# Side-chain chemistry of a minibinder for a Parcubacteria four helix bundle protein

The site on this four helix bundle protein from the Parcubacteria group poses a problem of mixed chemistry. Its nonpolar residues Val19, Ile46, Val49 and Leu50 lie among charged ones, including Lys16, Asp39, Arg43 and Glu54. A binder must cover hydrocarbon surface while accommodating opposite charges that, for Asp39 and Arg43, are only a helical turn apart. Every structure and binding effect described here is computed rather than measured.

Target sequence: MNEFRFLEWSVYRDAKLVVKEIHGIIEHFPQKFKYSLGDQISRSSISIVLNIAEGSGKYSDHELNRYFNISLGSVNETVAALDLAKDNSLILEDQFNDLLGKLVSISKQLGGFKKKIAAD

Starting binder sequence: SKLESLTMRAIEEALAFLIINGWEKIDEELKKKAIEEIEKVSDNKEAIEELKKLSPKEFLRFLMKKFMEDMKKEKEKSQ

Structure prediction before any mutation:
Amino acid sequence: MNEFRFLEWSVYRDAKLVVKEIHGIIEHFPQKFKYSLGDQISRSSISIVLNIAEGSGKYSDHELNRYFNISLGSVNETVAALDLAKDNSLILEDQFNDLLGKLVSISKQLGGFKKKIAAD
Amino acid sequence: SKLESLTMRAIEEALAFLIINGWEKIDEELKKKAIEEIEKVSDNKEAIEELKKLSPKEFLRFLMKKFMEDMKKEKEKSQ
């Protein structure tokens, strides 16, 4: 199996862009939030990328789906943590809505990928 | 090994840097820069010297494995 097949997947590229955006946003958090809520957002967003990559290396569709489910959970955690950042005035509502749209898109892409694998 | 004593925060800083800067083409230069990110948040000199001895691919594999293990432990504690 191609070790790096995930490089061509749109969901992988989209997840990397979310990590980049989040890292840039967290850099400007006040100190007391940067290493608490900021670290939580960073950690969950990294988890999205790593679980897509890890799943791509699995031989079976069952194992791939398991990692994609973990990635979906990390999407949910990222949304929840960003919502808290918005409630604490750490990000603007339009920044939240923009990232939410990207994270929803990633969620839909993972779901669509799982359906395609199950049908094939 | 001394590598296992690296904090989750140090692992996260390196991984975020690598993801942003094209970790799929990891080489000695990218590894060196990622280690500099670790040095900003860690004074664990022994672990850092062990990281420098790893090949770029071994370095990336270690970071990914450590992150995944730490995330699993964190979830188990929160349940």

The 79-residue binder meets the target through helix 1, the loop that follows it, and helix 4. Each candidate is built from and compared with the best design so far, called the baseline.

## R9A, E12I, L15P and E24K

Given R9A, E12I, L15P and E24K, predicted binding drops sharply. In the baseline's helix 1, Arg9 hydrogen-bonds to target Tyr35, Glu12 pairs with target Arg43, and Leu15 rests against target Ile46. Glu24, in the binder's loop, forms a salt bridge with target Lys16. The candidate cannot be placed reliably on the target. Proline may distort the helix and the new lysine may repel Lys16, but their effects cannot be separated from the rest.

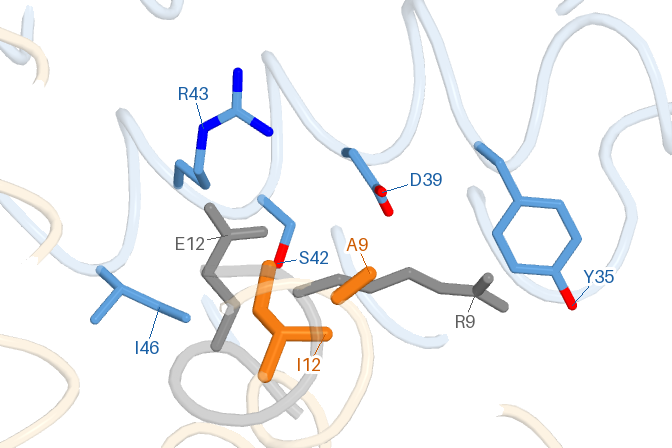
E12I and R9A are shown with old side chains in gray, new ones in orange, and target residues, including Tyr35, Asp39 and Arg43, in blue. Only one of the repeated predictions is pictured each time, with dashes for its possible hydrogen bonds; only those that persist from model to model count as bonds in the text.

## M68K

Were the binder to take on M68K, the predicted result would be a loss of binding. Met68, in helix 4, lies against target Leu50, whereas the lysine forms a salt bridge with target Glu54. The ion pair apparently fails to repay the lost nonpolar contact, perhaps because charged groups must shed water to meet.

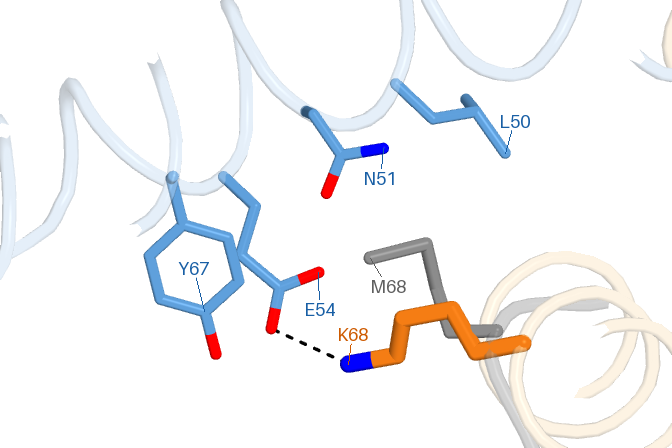
M68K is shown beside target Leu50, Asn51, Glu54 and Tyr67.

## M8L

With M8L, computed binding stays essentially put, and the baseline is retained. Methionine and leucine at this helix 1 position both lean on target Arg43, suggesting that they serve much the same purpose. A new hydrogen bond from binder Glu12 to target Ser42 brings no evident benefit.

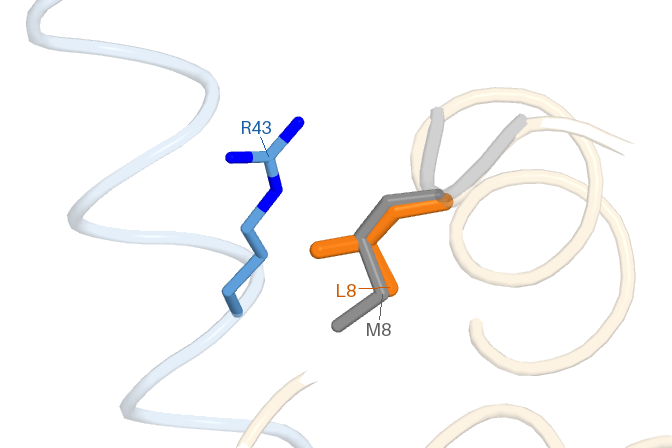
M8L is shown beside target Arg43.

## E13H

Predicted binding by the E13H candidate resembles that of the baseline, which stands. Glu13, in binder helix 1, sits near the like charge of target Asp39, while histidine makes no lasting target contact. Removing this acid might be expected to help, so any repulsion is probably weak or screened by solvent.

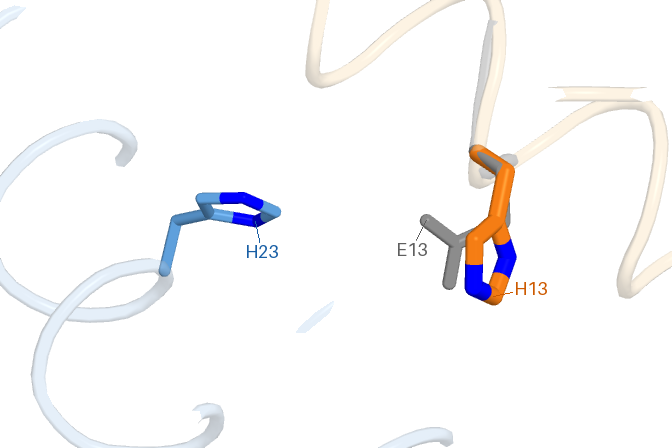
E13H is shown with target His23.

## E12Q

E12Q yields a binder predicted to grip the target more firmly, and it becomes the baseline. Glu12, in helix 1, forms a salt bridge with target Arg43 but also lies close to target Asp39. Glutamine gives up the salt bridge, stays against Arg43 and hydrogen-bonds to Asp39. A neutral amide of nearly the same shape probably suits these opposite charges because it turns a repulsive neighbour into a partner.

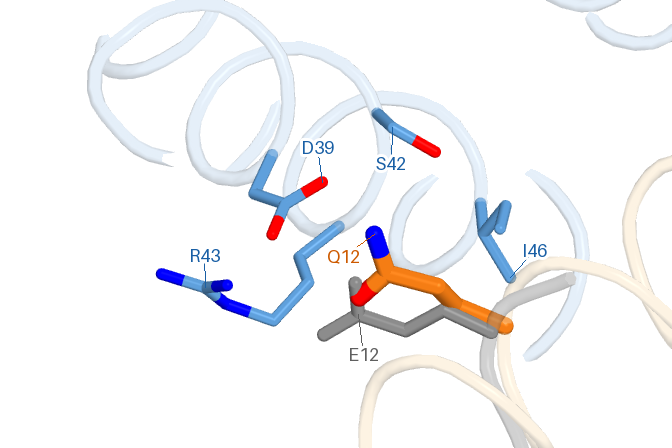
E12Q is shown among target Asp39, Ser42, Arg43 and Ile46.

## E13L, I19Q, E24L and K57M

Modelled binding, given E13L, I19Q, E24L and K57M, drops steeply. In the baseline, Ile19 of helix 1 nestles among target Lys16, Val19, Ile46 and Val49, and binder Glu24 pairs with that lysine. Binder Glu13 only grazes target His23, and Lys57 in helix 4 has no steady partner. No dependable arrangement emerges for the candidate. An amide in a largely nonpolar pocket and the removal of a salt bridge are both plausible causes.

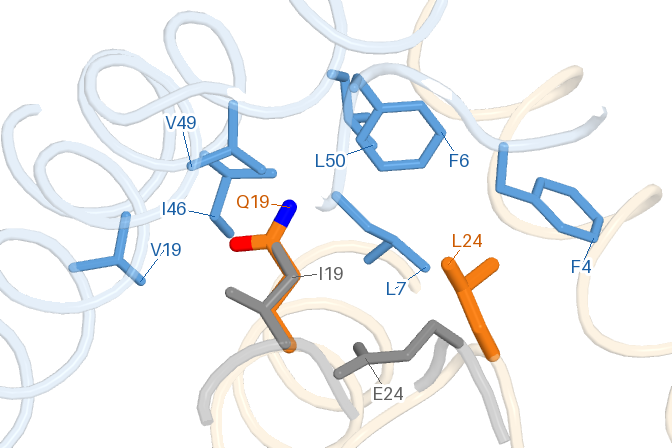
I19Q and E24L are shown with target residues including Leu7, Val19, Ile46 and Val49.

## Q12W, I20Y, K57N and K75Y

Were the binder to adopt Q12W, I20Y, K57N and K75Y, a large loss of binding would be expected. Baseline Gln12 hydrogen-bonds to target Asp39, and binder Ile20 lies against target Lys20 and His23. In binder helix 4, Lys57 makes no persistent contact and Lys75 merely brushes target Ile70 and Glu77. The candidate's placement is too uncertain to assign contacts, although the aromatic rings added to helix 1 could crowd the interface.

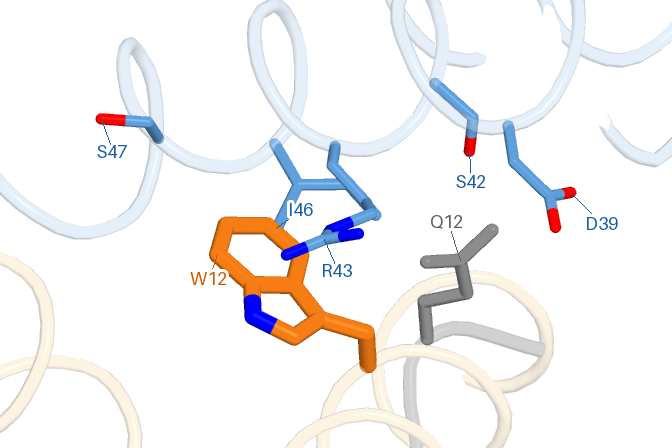
Q12W is shown with target Asp39, Ser42, Arg43, Ile46 and Ser47.

## W23M

With W23M, predicted binding goes up, and the substitution is carried forward alongside E12Q. Trp23, in the binder's loop, hydrogen-bonds to target Tyr12 and contacts target Tyr12, Val49 and Leu50. Methionine keeps only the packing against Tyr12 and Leu50, while binder Leu15 now also reaches Leu50. The slimmer, flexible side chain may let neighbouring nonpolar groups settle together well enough to outweigh the lost hydrogen bond.

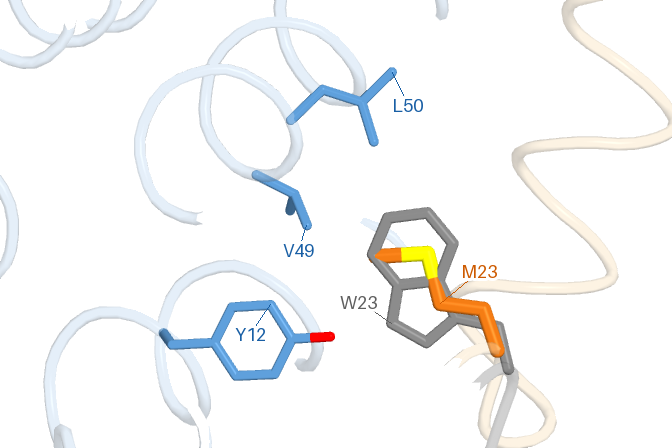
W23M is shown beside target Tyr12, Val49 and Leu50.

## Q12N, I20H, M71Y and K75Y

Computed binding by the candidate carrying Q12N, I20H, M71Y and K75Y trails far behind that of the baseline. Binder Asn12, a methylene shorter than glutamine, loses the hydrogen bond to target Asp39, and binder His20 contacts target Lys20 but no longer His23. In helix 4, Tyr71 keeps methionine's contact with target Arg43 and adds others, including hydrogen bonds to target Ser74 and Glu77, while binder Tyr75 finds no steady partner.

Elsewhere, binder Met8 loses its packing on target Arg43, binder Glu74 loses its salt bridge to it, and binder Lys72 approaches the like charge of target Arg66. The new hydrogen bonds seem insufficient to offset these changes, though no single substitution can be blamed.

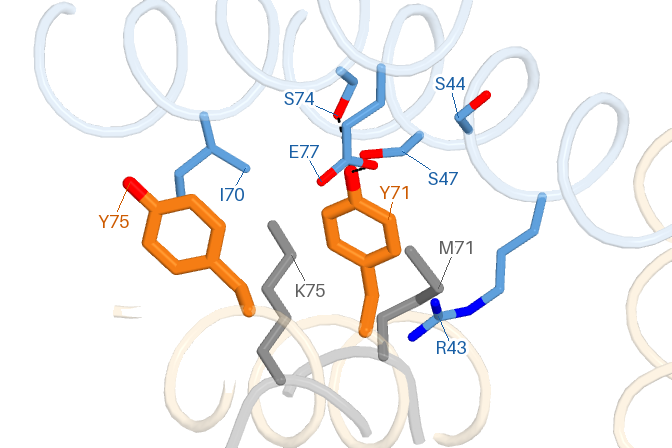
M71Y and K75Y are shown with target residues including Arg43, Ile70, Ser74 and Glu77.

## I19F

I19F yields a binder expected to hold the target far less firmly. Like isoleucine, the phenylalanine touches target Val19, Ile46 and Val49, but it trades Lys16 for Leu50. Binder Leu15 and Met23 lose their own contacts with Leu50, and binder Gln12 gains target Ile46 while losing its hydrogen bond to Asp39. The ring appears too bulky to fit without displacing its neighbours.

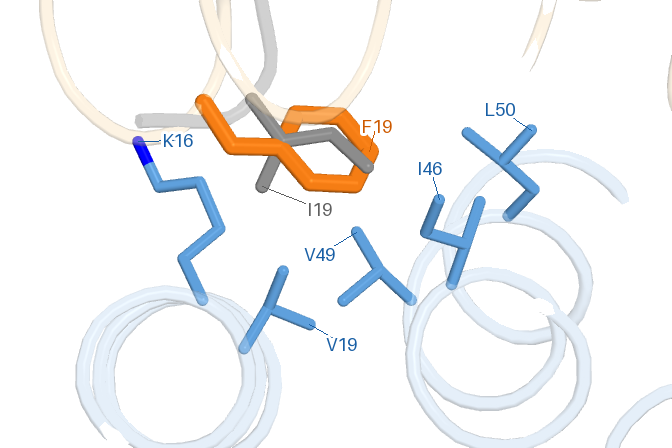
I19F is shown among target Lys16, Val19, Ile46, Val49 and Leu50.

## M8A, M23Q, E24Q and E74I

Given M8A, M23Q, E24Q and E74I, predicted binding drops. Binder Ala8 no longer reaches target Arg43, and Ile74 in helix 4 replaces a salt bridge to that arginine with simple packing. In the binder's loop, Gln23 gives up contact with target Tyr12 and Leu50, while Gln24 loses the hydrogen bond to target Tyr12 and the salt bridge to target Lys16. Binder Gln12 gains a hydrogen bond to target Arg43, but binder Arg9 loses an ion pair with target Asp39. The cost may be shared among these losses.

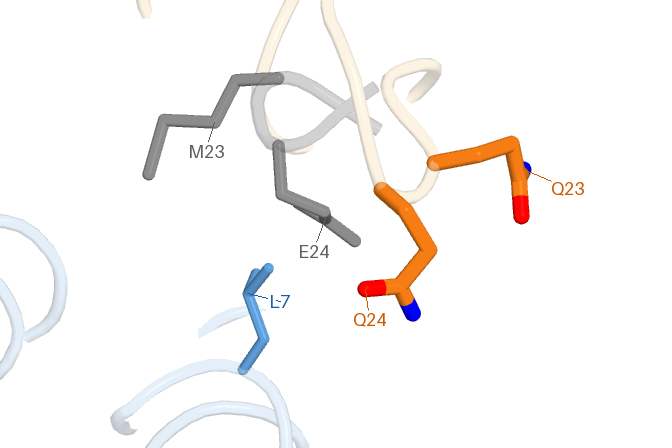
E24Q and M23Q are shown near target Leu7, with the old binder superimposed on the new pose.

## M8L in the E12Q and W23M background

Were the present baseline to take on M8L, the computed result would be no appreciable change in binding, so methionine remains. Leucine again preserves the contact with target Arg43. Binder Met68 loses its contact with target Asn51 at no apparent cost.

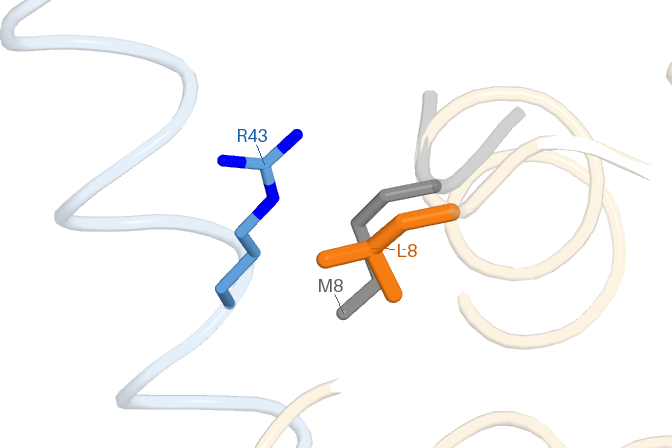
M8L is shown in this background with target Arg43.

## S5T

With S5T, modelled binding stays about level, and the substitution is not kept. Neither serine nor threonine in this loop near the binder's N-terminus steadily engages the target, so the added methyl group presumably has little to act on.

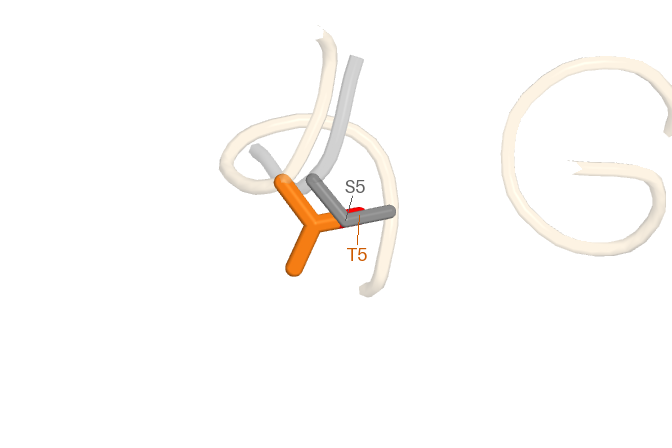
S5T is shown with no target residue near enough to be drawn.

## F67V

Predicted binding by the F67V candidate falls far short of the baseline's. Binder Phe67, in helix 4, spans target Arg43, Ile46, Ser47 and Leu50, whereas valine reaches only Leu50. Binder Met8 and Met23 also part from target Arg43 and Leu50, respectively, and binder Gln12 switches its hydrogen bond from target Asp39 to Arg43. Although binder Met71 now touches target Ser47, the small valine probably leaves a gap that unsettles the surrounding interface.

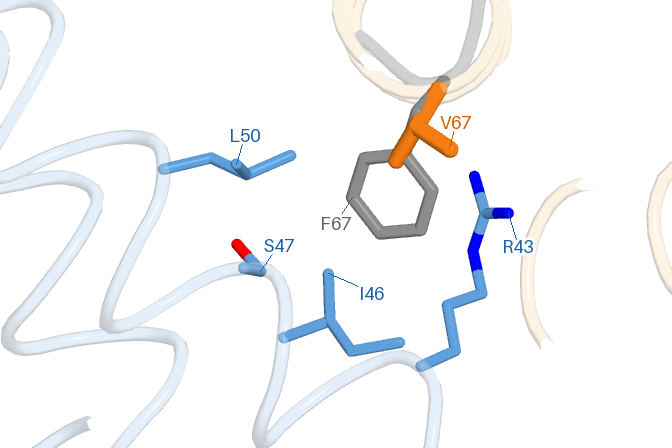
F67V is shown against target Arg43, Ile46, Ser47 and Leu50.

## L3I, M8F, I11L and K53G

Together, L3I, M8F, I11L and K53G yield a binder predicted to grip more firmly, and all are carried forward. Only binder position 8 steadily touches the target, with phenylalanine lying against Arg43 as methionine does. Positions 3, 11 and 53 sit in the binder's N-terminal loop, helix 1 and helix 3, respectively. Binder Gln12 gains packing on target Ser42, while binder Leu15 leaves target Ile46 and Leu50, and binder Met68 leaves target Asn51.

An aromatic ring can interact favorably with arginine, but M8F is not tested alone, and the contacts do not clearly explain the gain.

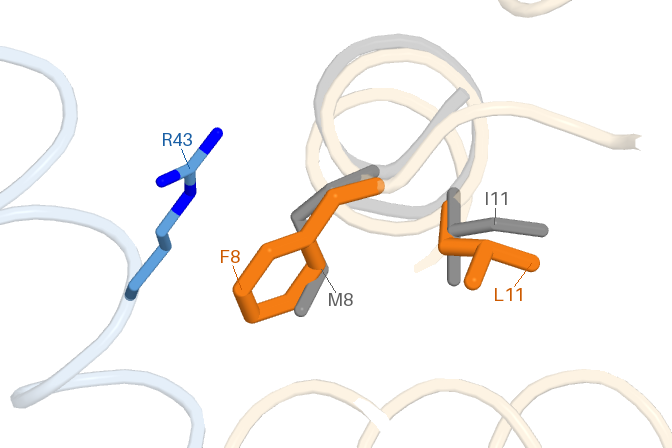
M8F and I11L are shown with target Arg43.

## M23F, R61K, M71S and K75F

Computed binding, given M23F, R61K, M71S and K75F, drops greatly. Binder Phe23 keeps target Tyr12 and Leu50 and adds Phe6 and Val49. Helix 4, however, loses the salt bridges from its Arg61 to target Glu54 and from its Lys75 to target Glu77, along with the packing of its Met71 on target Arg43. Binder Gln12 also loses its hydrogen bonds to target Asp39 and Ser42. These losses may dominate, though the new ring could itself be unhelpful, as the earlier comparison with tryptophan suggests.

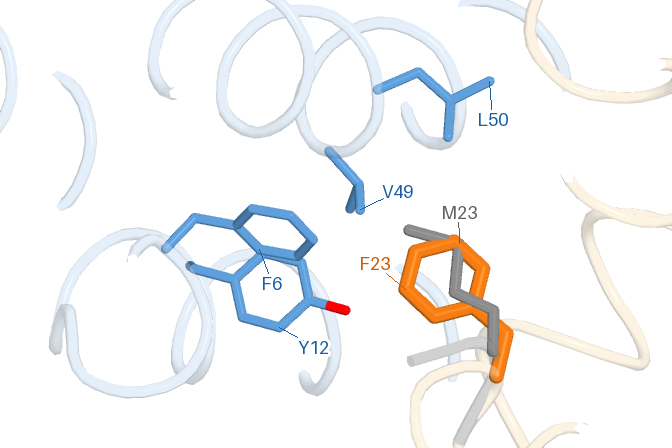
M23F is shown beside target Phe6, Tyr12, Val49 and Leu50.

## The design with L3I, M8F, I11L, E12Q, W23M and K53G

The best design overall combines E12Q and W23M with L3I, M8F, I11L and K53G. It is predicted to bind far better than the starting binder, and its interface is modelled with confidence.

Final binder sequence: SKIESLTFRALQEALAFLIINGMEKIDEELKKKAIEEIEKVSDNKEAIEELKGLSPKEFLRFLMKKFMEDMKKEKEKSQ

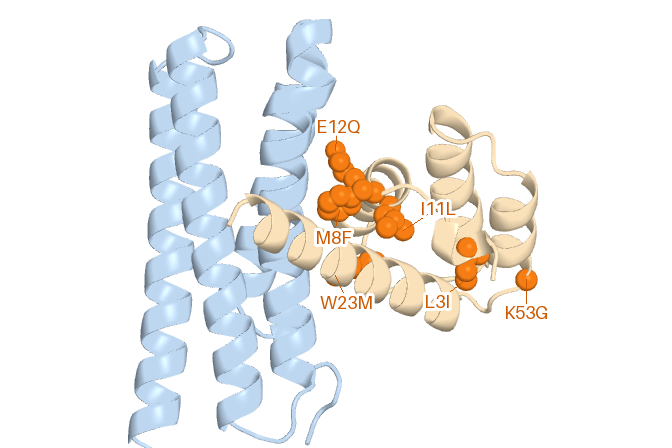
The whole final complex is shown with the target in pale blue, the binder in pale orange, and side chains that differ from the start as orange spheres.

The predictions favor nonpolar side chains of well-matched size over target Val19, Ile46, Val49 and Leu50. Binder position 19 prefers isoleucine to phenylalanine, position 67 phenylalanine to valine, and position 23 methionine to tryptophan. At binder position 68, methionine is favored over lysine despite the salt bridge that lysine offers.

Around target Asp39 and Arg43, they favor a neutral hydrogen-bonding glutamine at binder position 12, with binder Met71 and a sizeable nonpolar residue at position 8 against the arginine. The best design also keeps Ile20 against target Lys20 and His23, and pairs binder Arg9, Glu24, Arg61 and Lys75 with target Asp39, Lys16, Glu54 and Glu77, respectively. Evidence that these residues and Met71 matter comes only from combined substitutions, as does the case against proline in helix 1. The clearest features to avoid in the binder, by these predictions, are an acid at position 12, aromatic bulk at 19, a small side chain at 67 and a positive charge at 68.